# Side-chain swaps in a nanobody against a bacterial rubrerythrin domain

The nanobody covers an acidic helical face, a neighbouring hydrophobic patch and the N-terminal segment of a bacterial rubrerythrin diiron-binding domain-containing protein.

Target sequence: MGITFNADEIFEMAEEIERNGARFYREAAKKTDDEKTKQLLLDMAAMEDGHLHTFEQMRKELGPKDKAQMVFDPDNESALYLQTMADGRGYEGKVSPTEKLTGKETPQEILKIAVDAEKNSVVFYVGLKDLVPAKAGKDKVENIIREEMGHIANLNKELAALK

Starting nanobody: QVQLVESGGGLVQPGGSLRLSCAASGIDFNIFFMGWYRQAPGKQRELVARSRKTLPDLYADSVKGRFTISRDNDKSTVYLQMNSLKPEDTAVYYCNILIYNTSRFGFEGSWGQGTQVTVSS

The predicted pose of the binder on its target:
């Protein structure tokens, strides 16, 4: 069953991901006593702010035709991919949106949440890349994916160090 | 878990009106998009109308000026007011929502079971 989005809607979704990511990192930093982990989380929040700005600028460069034209996905493959692959399975779905961080999490638990969030972002942006009009900055999306993968590597390194 | 219940379908004469409702239940996530699709026999499901977080409401060309989407955030409900109905509007109408689930860091879509609208003499 097909779902269609235009480019304006797709960028609004990307902006929402970045806003929620930055919010998560800042909330996690407030609930972390370890100064090294806290600074890592704040640095990641700042990088998410940069991604938000990048998406906002790309969205402003859309012309009226880009905003009117629906991105056609007859097999619903990309849209279904966006809808079904984003999950927090690292937490087995146990944390509600309003209780994501209790303040009692270990640094290890916080970093595992962060790794899952970054993986979900990568999955979404890989799908987004193929839906964005070529003129709208596909190369910028590729750079953001690369940065998110770097985040995953850094987070896993810190997670392993906490063992 | 989000569940969607459509209501308001039925049999109506050409030129008539119907109002569809879709109530969302479950944990109240940040609802990003809410909308209506329809599927006529032998055809693919098509977008009818979408209420969007920061953008104006979106309508299919075939329903512009006749259909109006609205939402009541307090009730987590979206409505489709359908006026000047035509036989071509006969279809099963499906509610769809898209939420951002902060626990799973991603968008989640949900579909209702559908409500039949029949426009016939």
């Amino acid at each position: 069953m097909g779902i269609t989005f235009n480019a304006d809607e797709i960028f609004e979704m990307a902006e929402e991901i970045e806003r929620n990511g930055a919010r998560f990192y800042r909330e996690a930093a407030k609930k972390t006593d370890d100064e090294k982990t806290k600074q890592l989380l704040l640095d990641m929040a700042a990088m998410e702010d940069g991604h938000l700005h990048t998406f906002e600028q790309m969205r402003k460069e859309l012309g009226p035709k880009d905003k009117a034209q629906m991105v056609f996905d007859p097999d619903n493959e990309s849209a279904l991919y966006l809808q079904t692959m984003a999950d927090g399975r690292g937490y087995e779905g146990k944390v509600s949106p309003t209780e994501k961080l209790t303040g009692k999490e270990t640094p290890q638990e916080i970093l595992k949440i962060a790794v899952d969030a970054e993986k979900n972002s990568v999955v979404f942006y890989v799908g987004l890349k193929d839906l964005v009009p070529a003129k709208a900055g596909k190369d910028k999306v590729e750079n953001i994916i690369r940065e998110e993968m770097g985040h995953i590597a850094n987070l896993n390194k810190e997670l392993a160090a906490l063992k | 878990q989000v569940q969607l219940v459509e209501s308001g379908g039925g049999l109506v004469q050409p030129g008539g009106s119907l109002r569809l409702s879709c109530a969302a239940s479950g944990i109240d996530f940040n609802i990003f998009f809410m909308g209506w699709y329809r599927q006529a026999p032998g055809k693919q499901r098509e977008l009818v109308a979408r209420s969007r977080k920061t953008l104006p409401d979106l309508y299919a060309d075939s329903v512009k000026g006749r259909f109006t989407i609205s939402r009541d955030n307090d009730k987590s409900t979206v409505y489709l007011q359908m006026n000047s109905l035509k036989p071509e509007d006969t279809a099963v109408y499906y509610c769809n929502i898209l939420i951002y689930n902060t626990s799973r860091f991603g968008f989640e879509g949900s579909w209702g079971q559908g409500t039949q609208v029949t426009v016939s003499s």

Every binding outcome here comes from a computed assessment of a modelled structure, and nothing is measured. Numbering runs sequentially along each chain and follows no antibody scheme. All swaps are in the binder, and each candidate is built on and compared with the current lead, initially the starting nanobody.

## Y100K

In CDR3, the binder's Tyr100 rests against the target's Glu16, Ile17 and Asn20. Predicted binding after Y100K is worse than that of the current lead, and the swap is dropped. Lysine forms a salt bridge with Glu16 but leaves Ile17 and Asn20. The pose shifts, and the binder's Phe105 loses the target's Phe24. The charge pair probably cannot replace the broad packing of a ring.

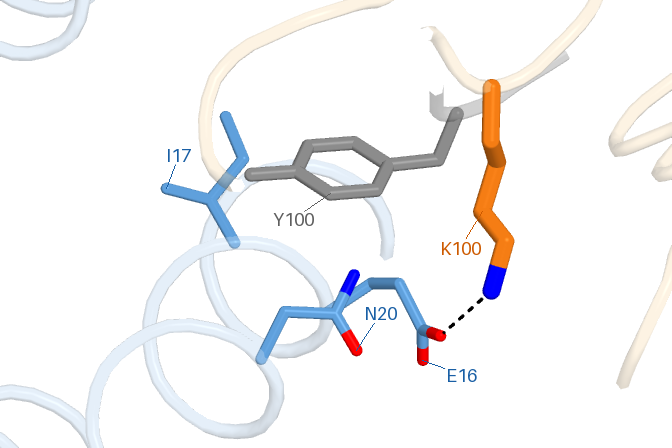
Y100K beside the target's Glu16, Ile17 and Asn20, with the old side chain in gray, the new one in orange and target residues in blue. These views use one predicted model apiece and draw its polar contacts as dashes; a bond that most other predictions lack is treated as absent in the text.

## T102Y + G109L

The binder's Thr102 only grazes the target's Asn20 and Lys100, and Gly109, also in CDR3, makes little contact. The pair leaves modelled binding about as it is and is not kept. Tyr102 reaches the target's Asn20 and Pro97, and Leu109 reaches its Ile3. These contacts do not explain the lack of gain.

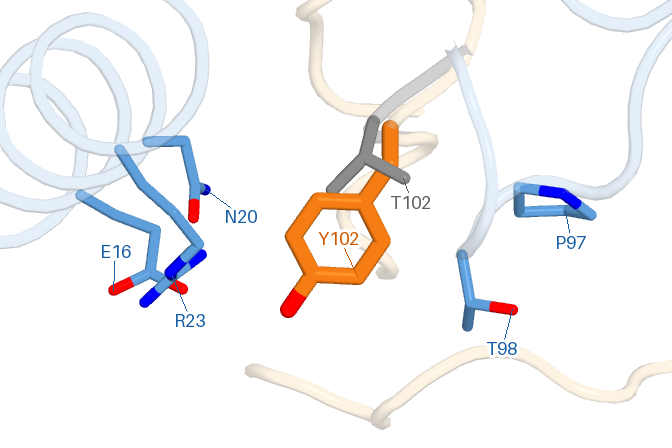
T102Y with the target's Glu16, Asn20, Arg23, Pro97 and Thr98.

## S103T

Ser103 in CDR3 makes only glancing contact with the target's Lys100. According to the prediction, the S103T variant binds better and becomes the current lead. Threonine hydrogen-bonds to the backbone of the target's Glu99, while the binder's Arg104 gains a hydrogen bond to the target's Ser96. The branched side chain may hold its hydroxyl in a better orientation toward this target loop.

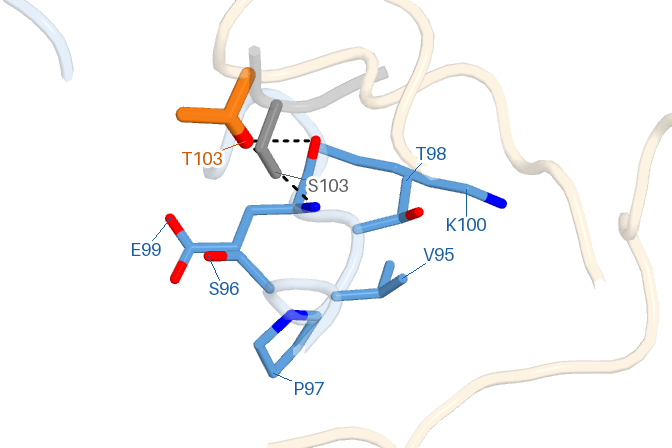
S103T beside the target loop from Val95 to Lys100.

## N96D

At the base of CDR3, Asn96 lies against the target's Ile3. N96D hinders predicted binding and is discarded. Aspartate nearly loses Ile3, the pose shifts, and the binder's Leu98 leaves the target's Ala86, although a few contacts form elsewhere. A negative charge is probably costly in these nonpolar surroundings.

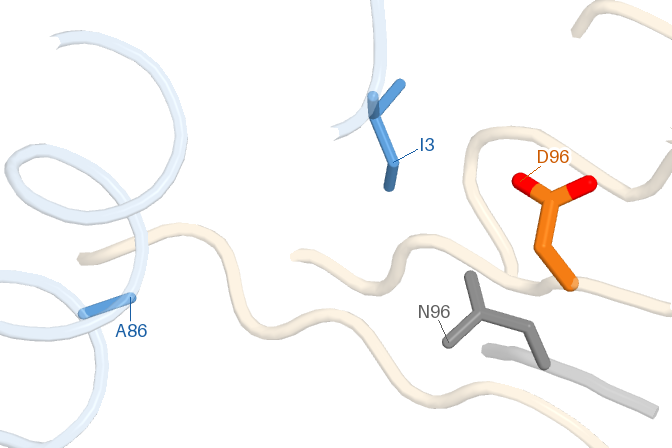
N96D with the target's Ile3 and Ala86.

## R52I

Arg52 in CDR2 both presses against the target's Glu9 and forms a salt bridge with it. With the current lead as the baseline, R52I sharply lowers predicted affinity and is not kept. Isoleucine still touches Glu9 but cannot pair with its charge, and the binder's Thr54 loses its backbone hydrogen bond to the target's Glu12. The salt bridge appears to anchor CDR2 on the acidic helix.

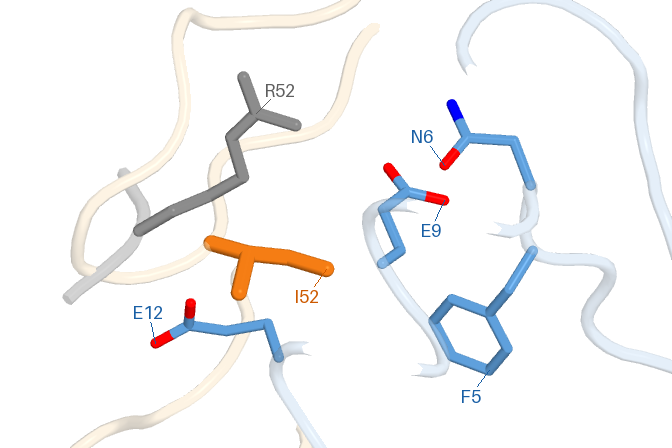
R52I with the target's Phe5, Asn6, Glu9 and Glu12.

## F32R + R104L

Phe32 in CDR1 covers the target's Glu12, Met13 and Glu16. Arg104 in CDR3 hydrogen-bonds to the target's Ser96 and, through its backbone, to Asn120. Computed binding after the double swap is far worse, and the current lead stands. The model cannot place this candidate reliably, so its contacts are unknown. Lost aromatic packing and a lost polar side chain are both plausible causes, and this candidate cannot separate them.

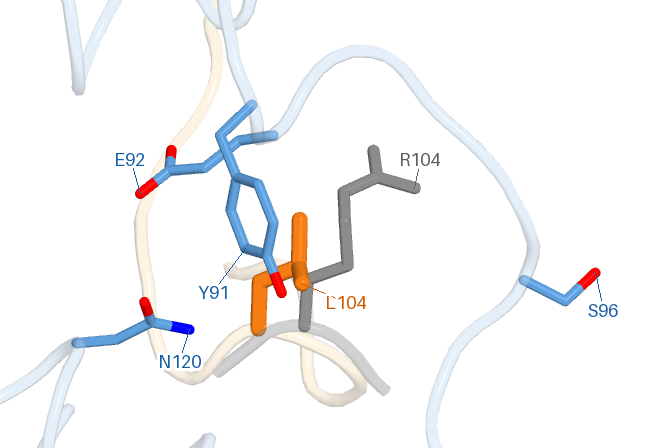
R104L with the target's Tyr91, Glu92, Ser96 and Asn120.

## F32V

This swap alters only the binder's Phe32, the ring over the target's Glu12, Met13 and Glu16. F32V weakens modelled binding and is dropped. Valine retains only Glu16, and the binder's Thr54 and Leu55 each lose a contact with Glu12. Although the binder's Phe33 picks up Met13, valine is apparently too small to span this stretch of helix.

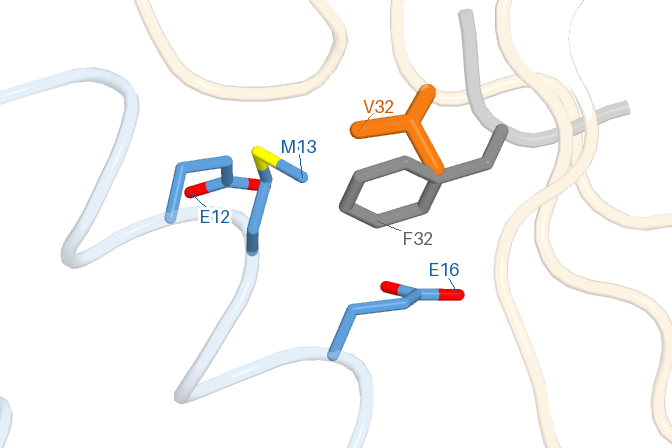
F32V with the target's Glu12, Met13 and Glu16.

## R52K

Lysine replaces the binder's Arg52, the salt-bridge partner of the target's Glu9. The R52K variant is predicted to bind worse than the current lead and is set aside. Lysine still touches Glu9 but pairs instead with the target's Asp8 and Glu12, close to the like charge of its Arg59. The binder's Leu55 also loses Asp8 and Glu9. Given the larger loss with isoleucine, positive charge seems to help, while arginine's geometry best suits Glu9.

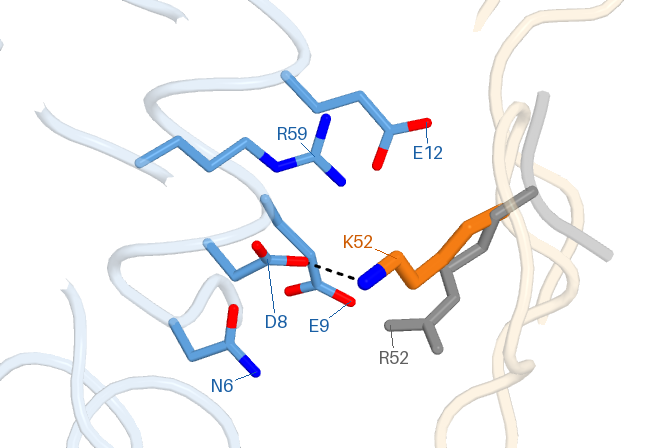
R52K with the target's Asn6, Asp8, Glu9, Glu12 and Arg59.

## L58W + F105Y

Leu58 in CDR2 brushes the target's Glu9 and Met70, while Phe105 in CDR3 sits against its Phe24, Ile113 and Ala117. Together the swaps hinder predicted binding, and neither is kept. Trp58 settles on Met70, but Tyr105 holds only Phe24, and the binder's Arg104 loses its hydrogen bond to the target's Ser96. The added hydroxyl may fit poorly in the hydrophobic patch, though neither swap is tested alone.

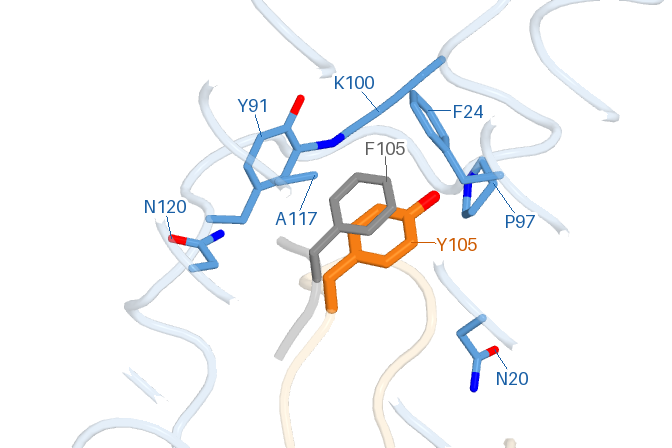
F105Y with nearby target residues, including Phe24, Ala117 and Asn120.

## F107W + G109A

In CDR3, Phe107 contacts the target's Met13, Glu16, Ile17 and Met85, and Gly109 shares a backbone hydrogen bond with Met85. The pair keeps predicted affinity near baseline, so the current lead stays. Trp107 retains the other partners of the old ring but trades Met85 for the target's Phe124. Ala109 loses the backbone bond. The site seems to accept a larger ring, with gains and losses possibly cancelling.

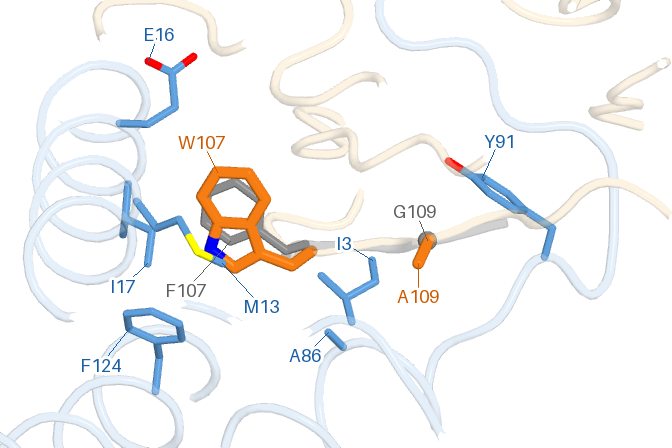
F107W + G109A with nearby target residues, including Met13, Glu16, Ile17, Ala86 and Phe124.

## N96L

Leucine replaces the binder's Asn96, which touches the target's Ile3. Predicted binding after N96L is worse than that of the current lead, and the swap is discarded. Leucine keeps Ile3 without adding a partner, while the binder's Phe33, Arg50 and Leu55 lose contacts with the target's Glu9, Phe5 and Glu12, respectively. Hydrophobicity alone appears insufficient, and the local contacts do not explain those wider losses.

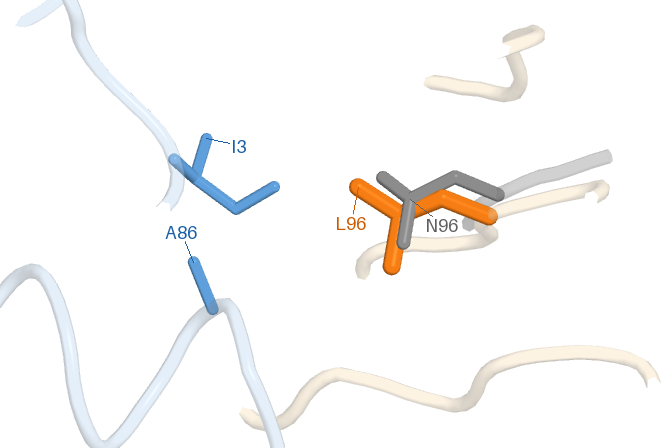
N96L with the target's Ile3 and Ala86.

## N96W

Here tryptophan replaces the binder's Asn96 beside the target's Ile3. N96W strengthens modelled binding and joins S103T in the current lead. The indole lies against the target's Ile3 and Phe5 and hydrogen-bonds to the backbone of its Ala86. Tryptophan probably suits the site because it combines a broad nonpolar face with a hydrogen-bond donor, which neither aspartate nor leucine offers.

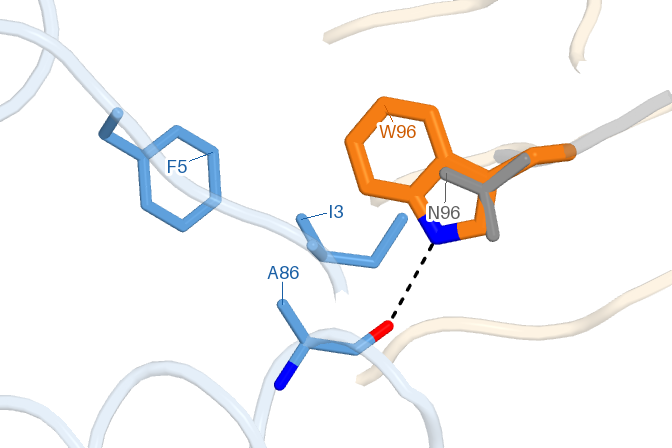
N96W with the target's Ile3, Phe5 and Ala86.

## L55V

Leu55 in CDR2 leans on the target's Asp8, Glu9 and Glu12. According to the prediction, the L55V variant binds about as well as the current lead, and it is not adopted. The shorter valine only skims the target, while the binder's Phe33 gains contact with Glu12. Leucine's packing on these acidic residues probably contributes little.

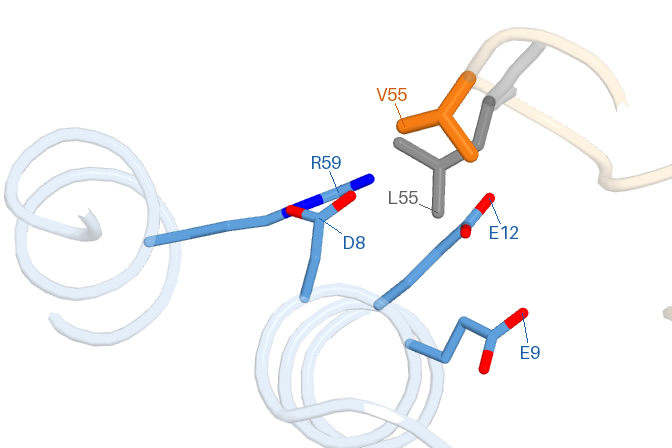
L55V with the target's Asp8, Glu9, Glu12 and Arg59.

## R50G

Arg50 in CDR2 hydrogen-bonds to the backbone of the target's Thr4, contacts its Phe5 and Glu9, and forms a salt bridge with Glu9. R50G greatly hinders predicted binding and is dropped. Glycine makes no lasting contact, the pose shifts, and the binder's Phe33 loses both Phe5 and Glu9. The arginine likely fixes the binder against the N-terminal segment and the acidic helix at once.

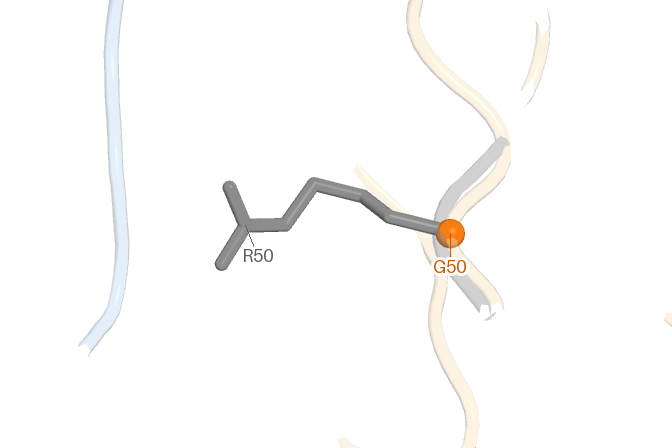
R50G, with the old binder laid onto the new pose and no target residue close enough to be drawn.

## Y100H + E108Y

The binder's Tyr100 covers the target's Glu16, Ile17 and Asn20. Glu108, also in CDR3, touches the target's Tyr91 and hydrogen-bonds to its Ser96. The pair keeps computed affinity near that of the current lead and is not carried forward. His100 preserves the tyrosine's packing and adds a hydrogen bond to Asn20. Tyr108 moves to the target's Met85, Glu92 and Gly93, hydrogen-bonding to Glu92. The binder's Thr103 loses its bond to the target's Glu99, which CDR1 now contacts, so gains may offset losses.

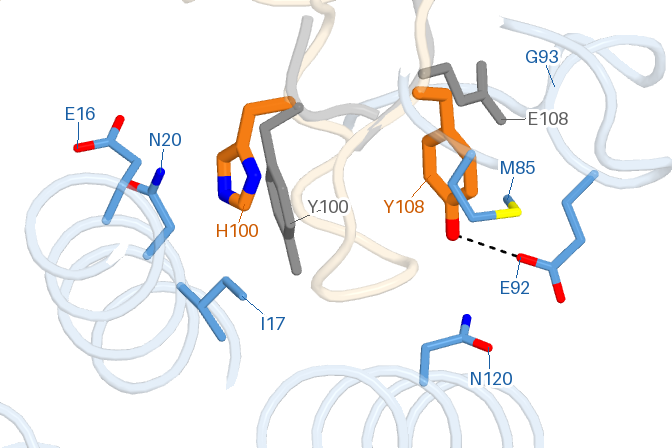
Y100H + E108Y with nearby target residues, including Glu16, Ile17, Asn20, Met85 and Glu92.

## G106V + E108L

Gly106 in CDR3 has no stable target contact, while Glu108 meets the target's Tyr91 and Ser96. Predicted binding after G106V + E108L is better, and this candidate becomes the current lead. Both new side chains rest on Tyr91, and the binder's Val2 and Ile99 gain contact with the target's Pro97. Nonpolar packing around the tyrosine ring seems to outweigh the lost hydrogen bonds to Ser96, but neither swap can be credited alone.

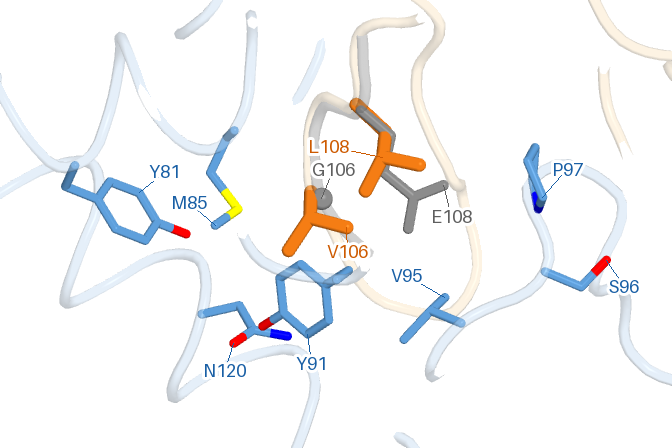
G106V + E108L with nearby target residues, including Met85, Tyr91, Ser96 and Pro97.

## The resulting design

The best design overall carries N96W + S103T + G106V + E108L, all in CDR3. It is predicted to bind far better than the starting nanobody, and its interface is modelled with confidence.

Final nanobody: QVQLVESGGGLVQPGGSLRLSCAASGIDFNIFFMGWYRQAPGKQRELVARSRKTLPDLYADSVKGRFTISRDNDKSTVYLQMNSLKPEDTAVYYCWILIYNTTRFVFLGSWGQGTQVTVSS

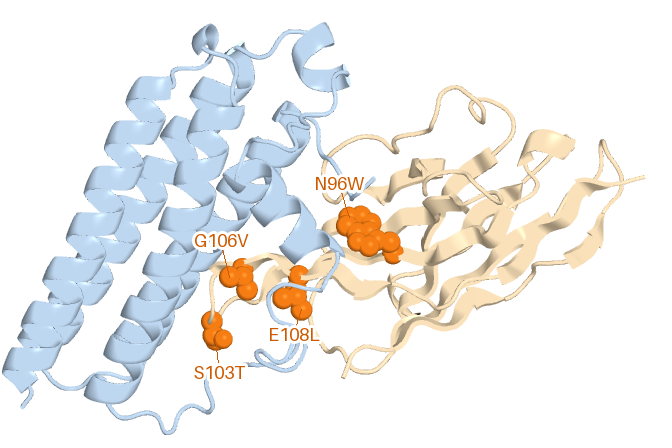
The whole final complex, with the target in pale blue, the binder in pale orange and the side chains that differ from the start as orange spheres.

## What the predictions favor

On the acidic helix, the predictions favor arginines at binder positions 50 and 52, both paired with the target's Glu9. They also favor rings at binder positions 32, 100 and 107 over the target's Met13, Glu16 and Ile17, and retaining the binder's Phe105 by the target's Phe24. Binder position 55 tolerates a smaller side chain.

The predicted gains come from the target's N-terminal segment and its loop region. Tryptophan at binder position 96 covers the target's Ile3 and Phe5 and bonds to the backbone of its Ala86. Threonine at binder position 103 engages the backbone of the target's Glu99. Valine and leucine at binder positions 106 and 108, tested as a pair, cover the target's Tyr91.

The predictions argue against replacing either anchoring arginine, shrinking Phe32, placing aspartate or leucine at 96, or exchanging the ring at 100 for lysine. Despite the target's acidic face, they favor positive charge where it is precisely placed and does not cost packing.